Interviewer: The target is an antibiotic biosynthesis monooxygenase from Alphaproteobacteria: MEREGEMLVISGIFRIAPECRDRAFALARDMARASRAEDGCHAYSFYADIEDENVLRIFEEWVSDEALAAHFRTPHMKTFQTGMADLKILSRDVTKYEIAQASAL

The starting binder is: QYVIKKKFRLKNKKGEEVEVYVYYDENGKPISASADFFDILYDLLSDDDDDDYYVLDGDEDELEEILKFLLI

Backbone model:
């Protein structure tokens, strides 16, 4: 019987006011680098939409709910959120997926 | 764009009032907050935050849920 494990995927979309994009990119870069160093982080990257560079997608993979909860308490999370608060975020839509199984194609 | 801006008032242990803001979309979903919101409320998630602030008008549980909703 295969052992149960749950990996988490976080996928989000943010729309940033155009005048704030460069600052958002700098904050996002620092956040992603710090987050990837955390225990239990398998992926953390921001991507600009090639059809609208003011739209950012975040993609994250976490080994467990415990790892994600620890991520929420990090100093770099506070720094990131405080910095992003100075920027005009026009919309956000973030979803957490609980992944029962993943395999290579 | 923001549709609704909601103000919450808090007081620190010196008796000084601080205003923090949450911004919502047209469906009532939080999308952003003021920098003071994160500075103050993030410490509320810490078990070491020993009463530096308290909420004057509003619900501390609501603010904590909004904070958790905004974290990524």
């Amino acid at each position: 019987m295969e052992r149960e494990g749950e990996m988490l995927v976080i996928s989000g979309i943010f729309r940033i006011a155009p005048e704030c994009r460069d600052r958002a990119f700098a904050l996002a870069r620092d956040m992603a680098r710090a987050s990837r160093a955390e225990d239990g982080c398998h992926a953390y990257s921001f991507y600009a939409d090639i059809e609208d560079e003011n739209v950012l997608r975040i993609f994250e993979e976490w080994v467990s709910d415990e790892a994600l909860a620890a991520h929420f308490r990090t100093p770099h999370m506070k720094t990131f959120q405080t910095g992003m608060a100075d920027l005009k975020i026009l919309s956000r839509d973030v979803t957490k997926y609980e992944i029962a199984q993943a395999s290579a194609l | 764009q923001y549709v609704i801006k909601k103000k919450f008032r808090l007081k620190n242990k010196k008796g000084e009032e601080v205003e923090v803001y949450v911004y919502y979309d047209e469906n009532g979903k939080p999308i952003s907050a003021s920098a003071d919101f994160f500075d103050i409320l993030y410490d509320l998630l810490s078990d070491d935050d020993d009463d530096d602030y308290y909420v004057l008008d509003g619900d501390e549980d609501e603010l904590e849920e909004i904070l958790k909703f905004l974290l990524i």

Designer: All structures and outcomes here are computed predictions, plausible but unconfirmed by measurement.

Interviewer: The first step is A to Y at position 35, where alanine grazes target T82, A85 and D86. Could it weaken the interaction?

Designer: Yes, it likely weakens it greatly. No reliable bound structure emerges, perhaps because a broad, rigid ring cannot fit there.

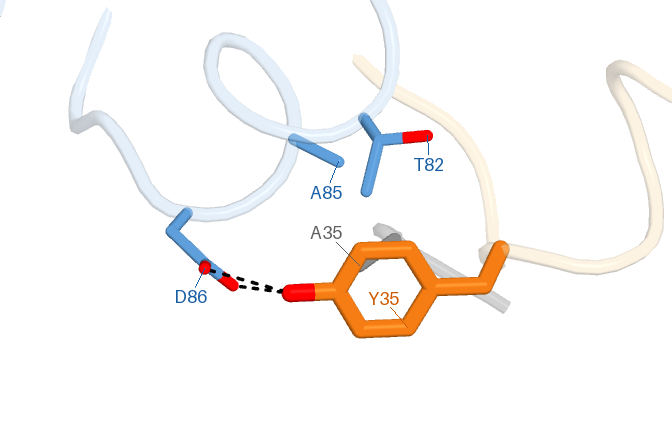
A to Y at position 35, with the old side chain gray, the new one orange, and target T82, A85 and D86 blue. Here and below, any dashes link polar atoms that lie close in one sampled model; the text goes by what most predictions agree on, which may be fewer bonds.

Interviewer: Rate Y to N at position 42, L to I at 71 and I to L at 72. Binder Y42 touches target F72 and K78, the leucine meets target F72, M77 and Q81, and the isoleucine nestles among target F14, F46, I58, F80 and V94.

Designer: Very harmful, most likely. The binder's placement becomes uncertain. Reshaping these side chains may spoil the fit, but none can be singled out.

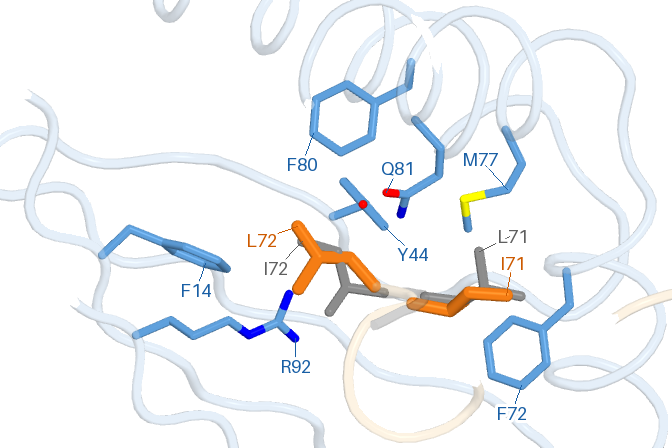
L to I at position 71 and I to L at 72, with target F14, F72 and M77.

Interviewer: Take I to V at position 31, A to T at 33 and F to Y at 38. The originals respectively touch target R92, skim A85, and cover Q81 and A85. Does this bind more tightly than the parent, the best design so far?

Designer: No; predicted binding is weaker. Binder V31 adds target S91, the threonine has no lasting contact, and the tyrosine trades target A85 for M77 and K78. That shift may disturb binder Y42, which loses target K78.

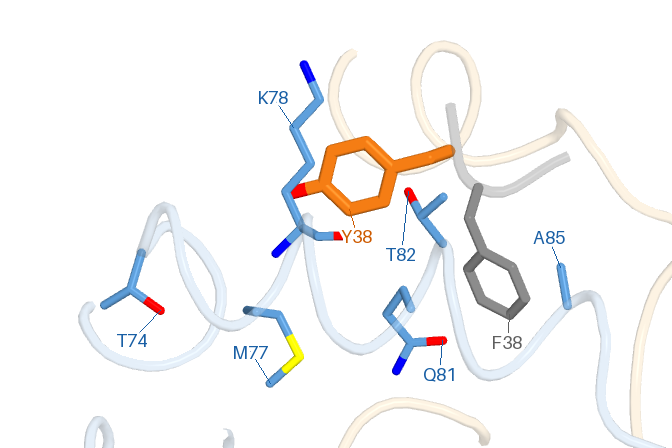
F to Y at position 38, with target M77, K78, Q81 and A85.

Interviewer: Give a verdict on A to K at position 35 and Y to F at 42. The alanine skims the target; the tyrosine touches target K78 and hydrogen-bonds to F72's backbone.

Designer: Tighter, as modelled, so this becomes the parent. Binder K35 rests on target T82, and binder F42 on target M77, K78 and Q81. Flexible lysine may fit where tyrosine cannot, and phenylalanine may suit those side chains' nonpolar stretches.

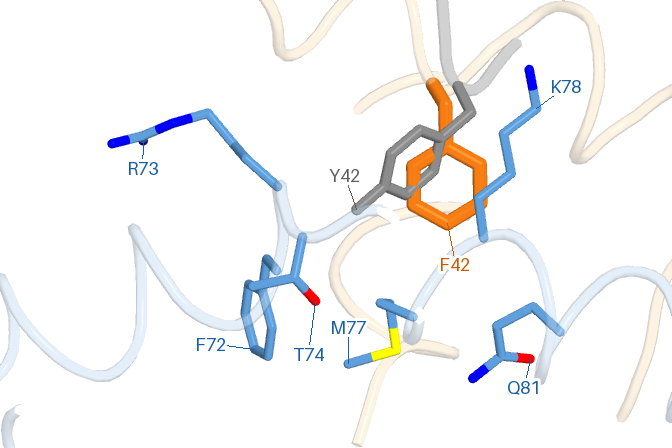
Y to F at position 42, with target F72, M77, K78 and Q81.

Interviewer: Could F to S at position 38, D to K at 39 and L to F at 45 weaken the interaction? The phenylalanine covers target Q81 and A85, the aspartate brushes target K78 and T82, and the leucine grazes target F72 and R73.

Designer: Yes, likely by a lot. The serine touches target K78 and hydrogen-bonds to T82, the lysine holds nothing steadily, and the new ring leans on target F72 and R73. Losing a ring at 38, or adding positive charge near target K78, may be responsible.

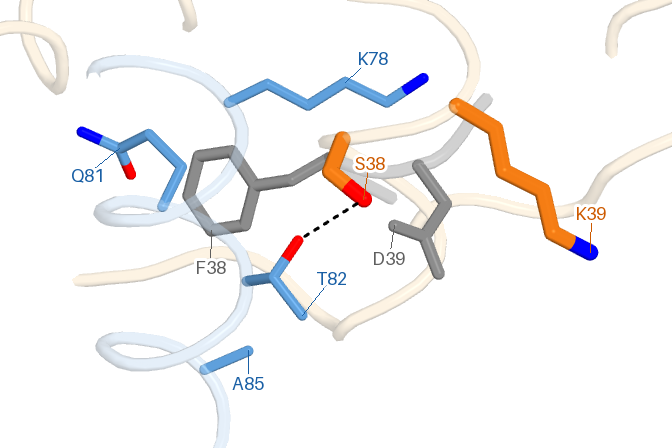
F to S at position 38 and D to K at 39, with target K78, Q81 and T82.

Interviewer: Rate D to E at position 39, where aspartate only just reaches target K78 and T82.

Designer: Beneficial, most likely, and it carries forward. Glutamate settles against target T82. Its extra carbon probably improves reach while keeping negative charge near target K78.

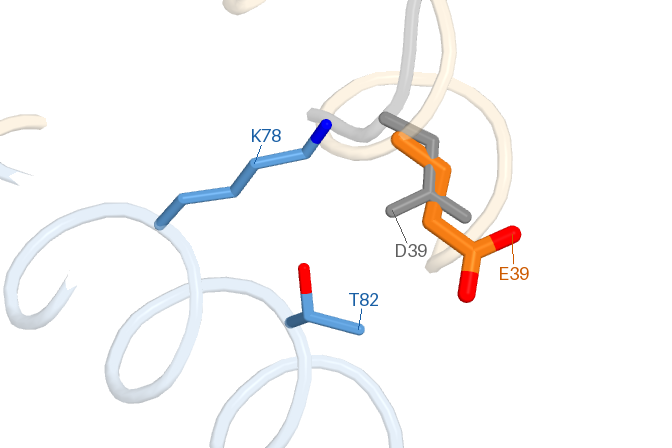
D to E at position 39, with target K78 and T82.

Interviewer: Binder L71 lies against target F72, M77 and Q81. Does L to W at position 71 tighten binding?

Designer: No; predicted binding is far weaker. Of those partners, tryptophan keeps only F72, and binder L45 loses target F72 and R73. The bulky double ring may push the surfaces out of alignment.

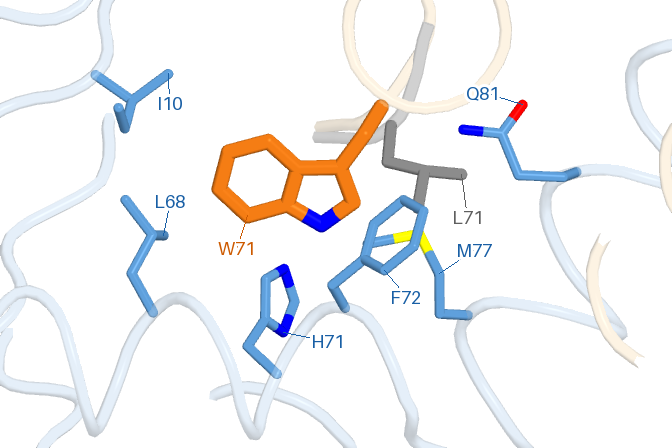
L to W at position 71, with target F72, M77 and Q81.

Interviewer: Binder L70 rests on target R92, and its backbone hydrogen-bonds to target Q81. For L to N at position 70: tighter, looser or the same?

Designer: Much looser, in the prediction, with no dependable bound arrangement. Polar asparagine probably cannot replace leucine against the arginine's carbon chain.

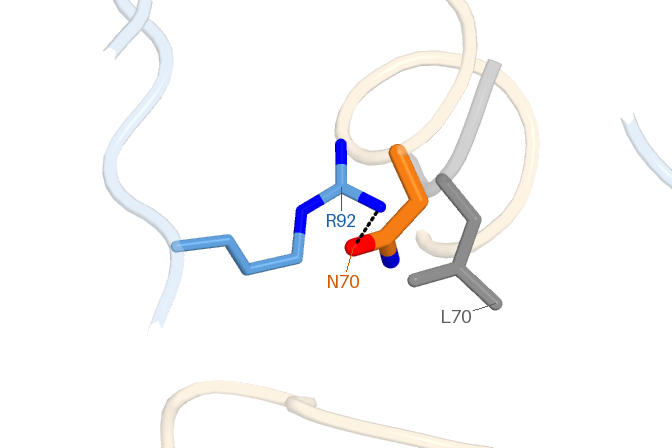
L to N at position 70, with target R92.

Interviewer: Could S to N at position 32, L to Y at 67 and I to V at 72 weaken the interaction? The serine touches target I89, the leucine has no regular partner, and the isoleucine contacts target F14, F46, F80 and V94.

Designer: Unlikely; they should strengthen it, and all join the parent. Binder N32 hydrogen-bonds to the backbones of target M84 and L87, while the tyrosine grazes target F72. The valine keeps target F14 and V94, plus its backbone bonds to target Y44 and H71. The new bonds may outweigh the lost packing, though no mutation is isolated.

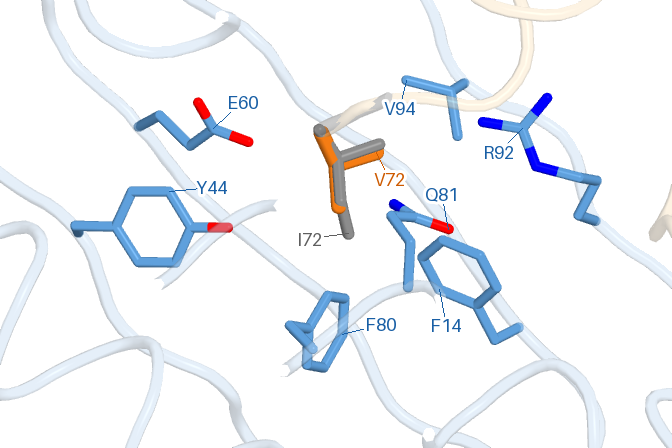
I to V at position 72, with target F14, Y44, F80 and V94.

Interviewer: Rate I to K at position 31, F to H at 42 and L to I at 70. Binder I31 and L70 lean on target R92, and the phenylalanine on target R73, T74 and K78.

Designer: Very harmful, most likely. The lysine forms a salt bridge with target D93, the histidine bonds to the backbones of target R73 and T74, and the new isoleucine's backbone bonds to target R92. Yet positions 31 and 70 both stop packing against that arginine, a loss these polar contacts may not repay.

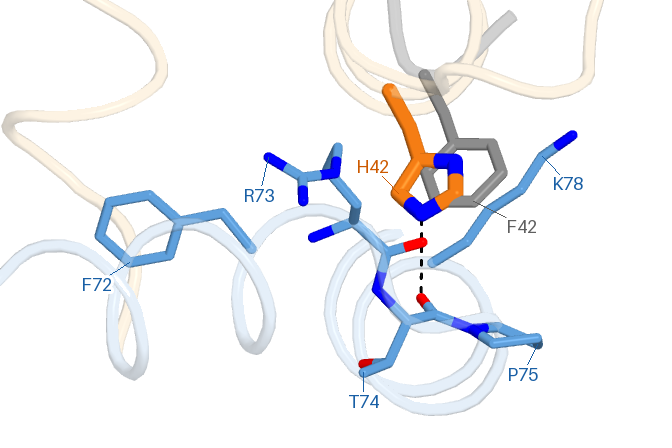
F to H at position 42, with target R73, T74 and K78.

Interviewer: Binder F69 hydrogen-bonds through its backbone to target R92. Does F to A at position 69 give tighter binding than the parent?

Designer: No, predicted binding is essentially unchanged, so the parent stays. Alanine makes the same backbone bond, suggesting the ring adds little.

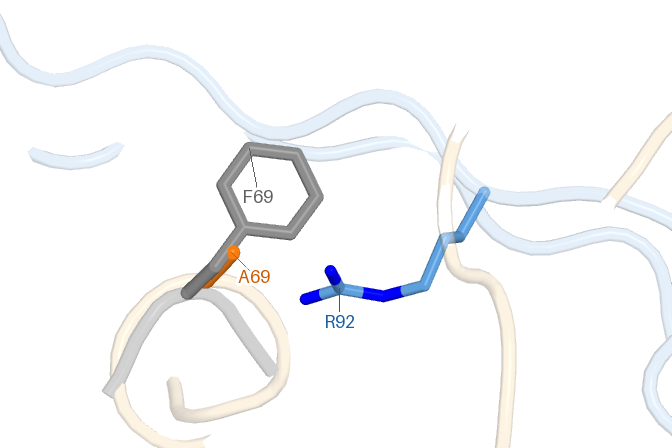
F to A at position 69, with target R92.

Interviewer: Give a verdict on A to I at position 33, F to Y at 42 and L to Y at 71. The alanine skims target A85, the phenylalanine meets target R73, T74 and K78, and the leucine meets target F72, M77 and Q81.

Designer: Much looser, as computed. The isoleucine still only skims target A85. Binder Y42 bonds to the backbones of target R73 and T74, and binder Y71 shifts onto target L68 and F72. A large ring at 71 may again fit poorly, though the other mutations could contribute.

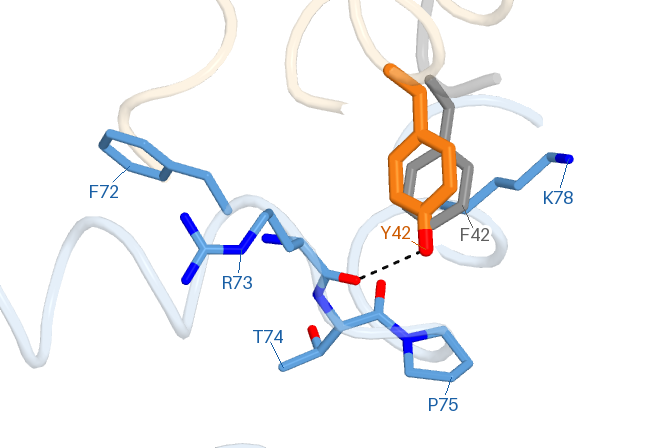
F to Y at position 42, with target R73, T74 and K78.

Interviewer: Could I to S at position 31 and L to E at 71 weaken the interaction? The isoleucine touches target R92; the leucine touches target F72, M77 and Q81.

Designer: Unlikely; it should stay similar, and the parent remains. The glutamate keeps only target F72, but the serine touches target S91 and hydrogen-bonds to I89's backbone, while its own backbone bonds to target R92. Gains may offset losses.

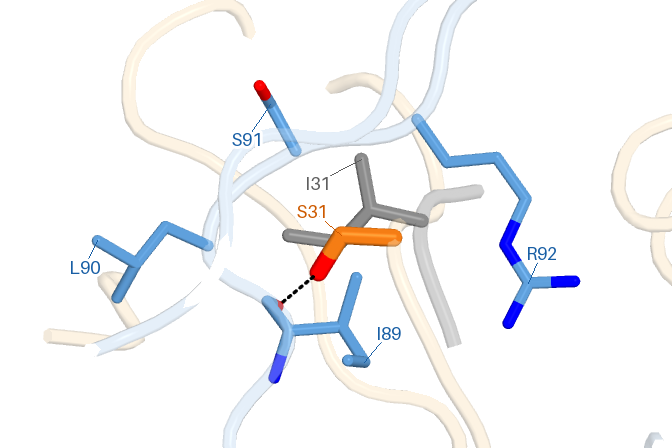
I to S at position 31, with target I89, S91 and R92.

Interviewer: Rate S to D at position 34, F to L at 38 and F to Y at 69. The originals respectively graze target A85, cover target Q81 and A85, and bond to target R92.

Designer: Harmful, most likely. The aspartate still grazes target A85, the leucine keeps only target Q81, and the tyrosine has no lasting contact. Reduced coverage at 38 is one plausible cause.

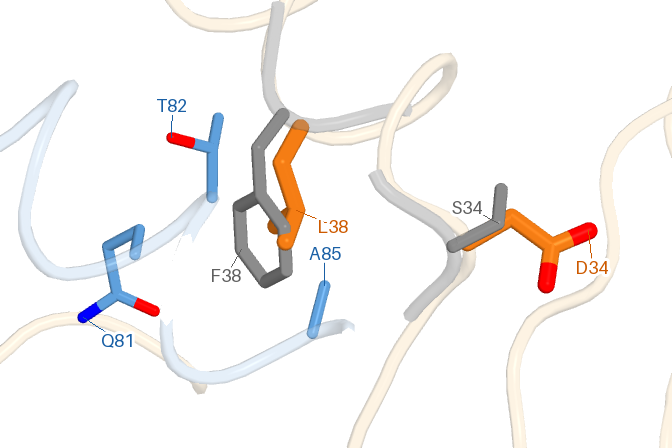
F to L at position 38 and S to D at 34, with target Q81, T82 and A85.

Interviewer: Do V to I at position 3, L to V at 45 and K to Y at 68 tighten binding? The first two lack steady target partners, and the lysine brushes target F72.

Designer: Yes, predicted binding is tighter, and all are kept. Binder I3 grazes target I89 and L90, the new valine stays unengaged, and binder Y68 lies against target F72. That aromatic pairing may help, but its share is unknown.

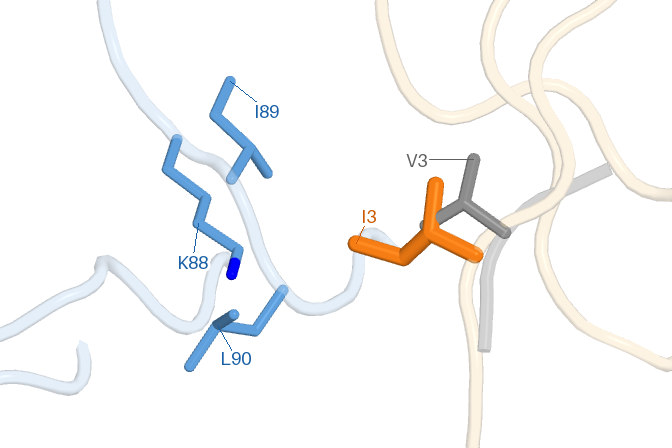
V to I at position 3, with target K88, I89 and L90.

Interviewer: Give a verdict on D to E at position 36 and F to A at 69. The aspartate has no stable target contact; the phenylalanine's backbone bonds to target R92.

Designer: The same, as modelled, so neither is kept. Glutamate finds no partner and alanine preserves the backbone bond, which probably explains it.

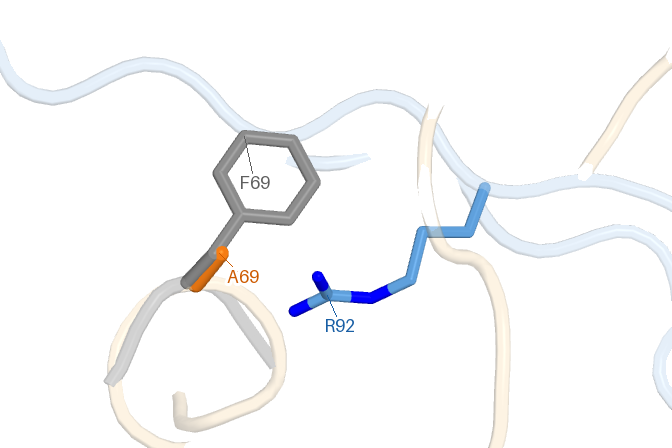
F to A at position 69, with target R92.

Interviewer: Which design is best overall?

Designer: The one carrying the mutations from steps four, six, nine and fifteen. It has a confidently modelled interface and is predicted to bind far better than the start: QYIIKKKFRLKNKKGEEVEVYVYYDENGKPINASKDFFEILFDLVSDDDDDDYYVLDGDEDELEEIYYFLLV

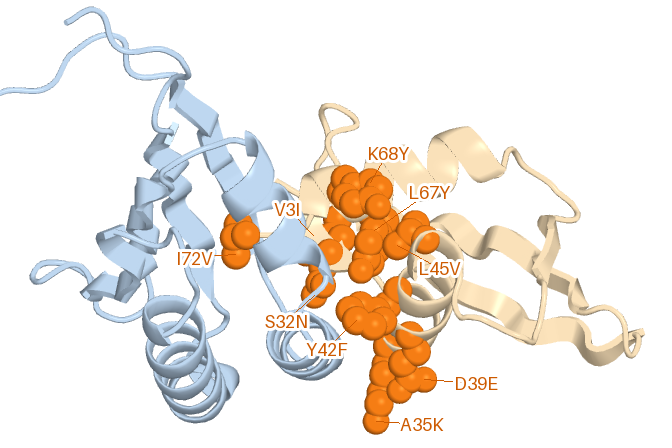
The final complex, with the target pale blue, the binder pale orange and side chains that differ from the start as orange spheres.

Interviewer: What does this target want from a binder?

Designer: The predictions favor a compact, nonpolar tail: binder L70 on target R92, binder L71 on target F72, M77 and Q81, and binder V72 on target F14 and V94, secured by backbone hydrogen bonds. They also favor rings elsewhere: binder F38 over target Q81 and A85, binder F42 by target R73, T74 and K78, and binder Y68 on target F72.

Among polar residues, they favor glutamate at 39 near target K78 and T82, flexible lysine at 35, and asparagine at 32 reaching the target's backbone. Many of these preferences come from combined mutations and remain tentative. Position 69 seems to need only its backbone, and serine at 31 with glutamate at 71 is tolerated.

The clearest things to avoid are bulky rings at 35 or 71 and asparagine at 70. Replacing binder F38 also looks risky, as does giving up packing on target R92 for a salt bridge.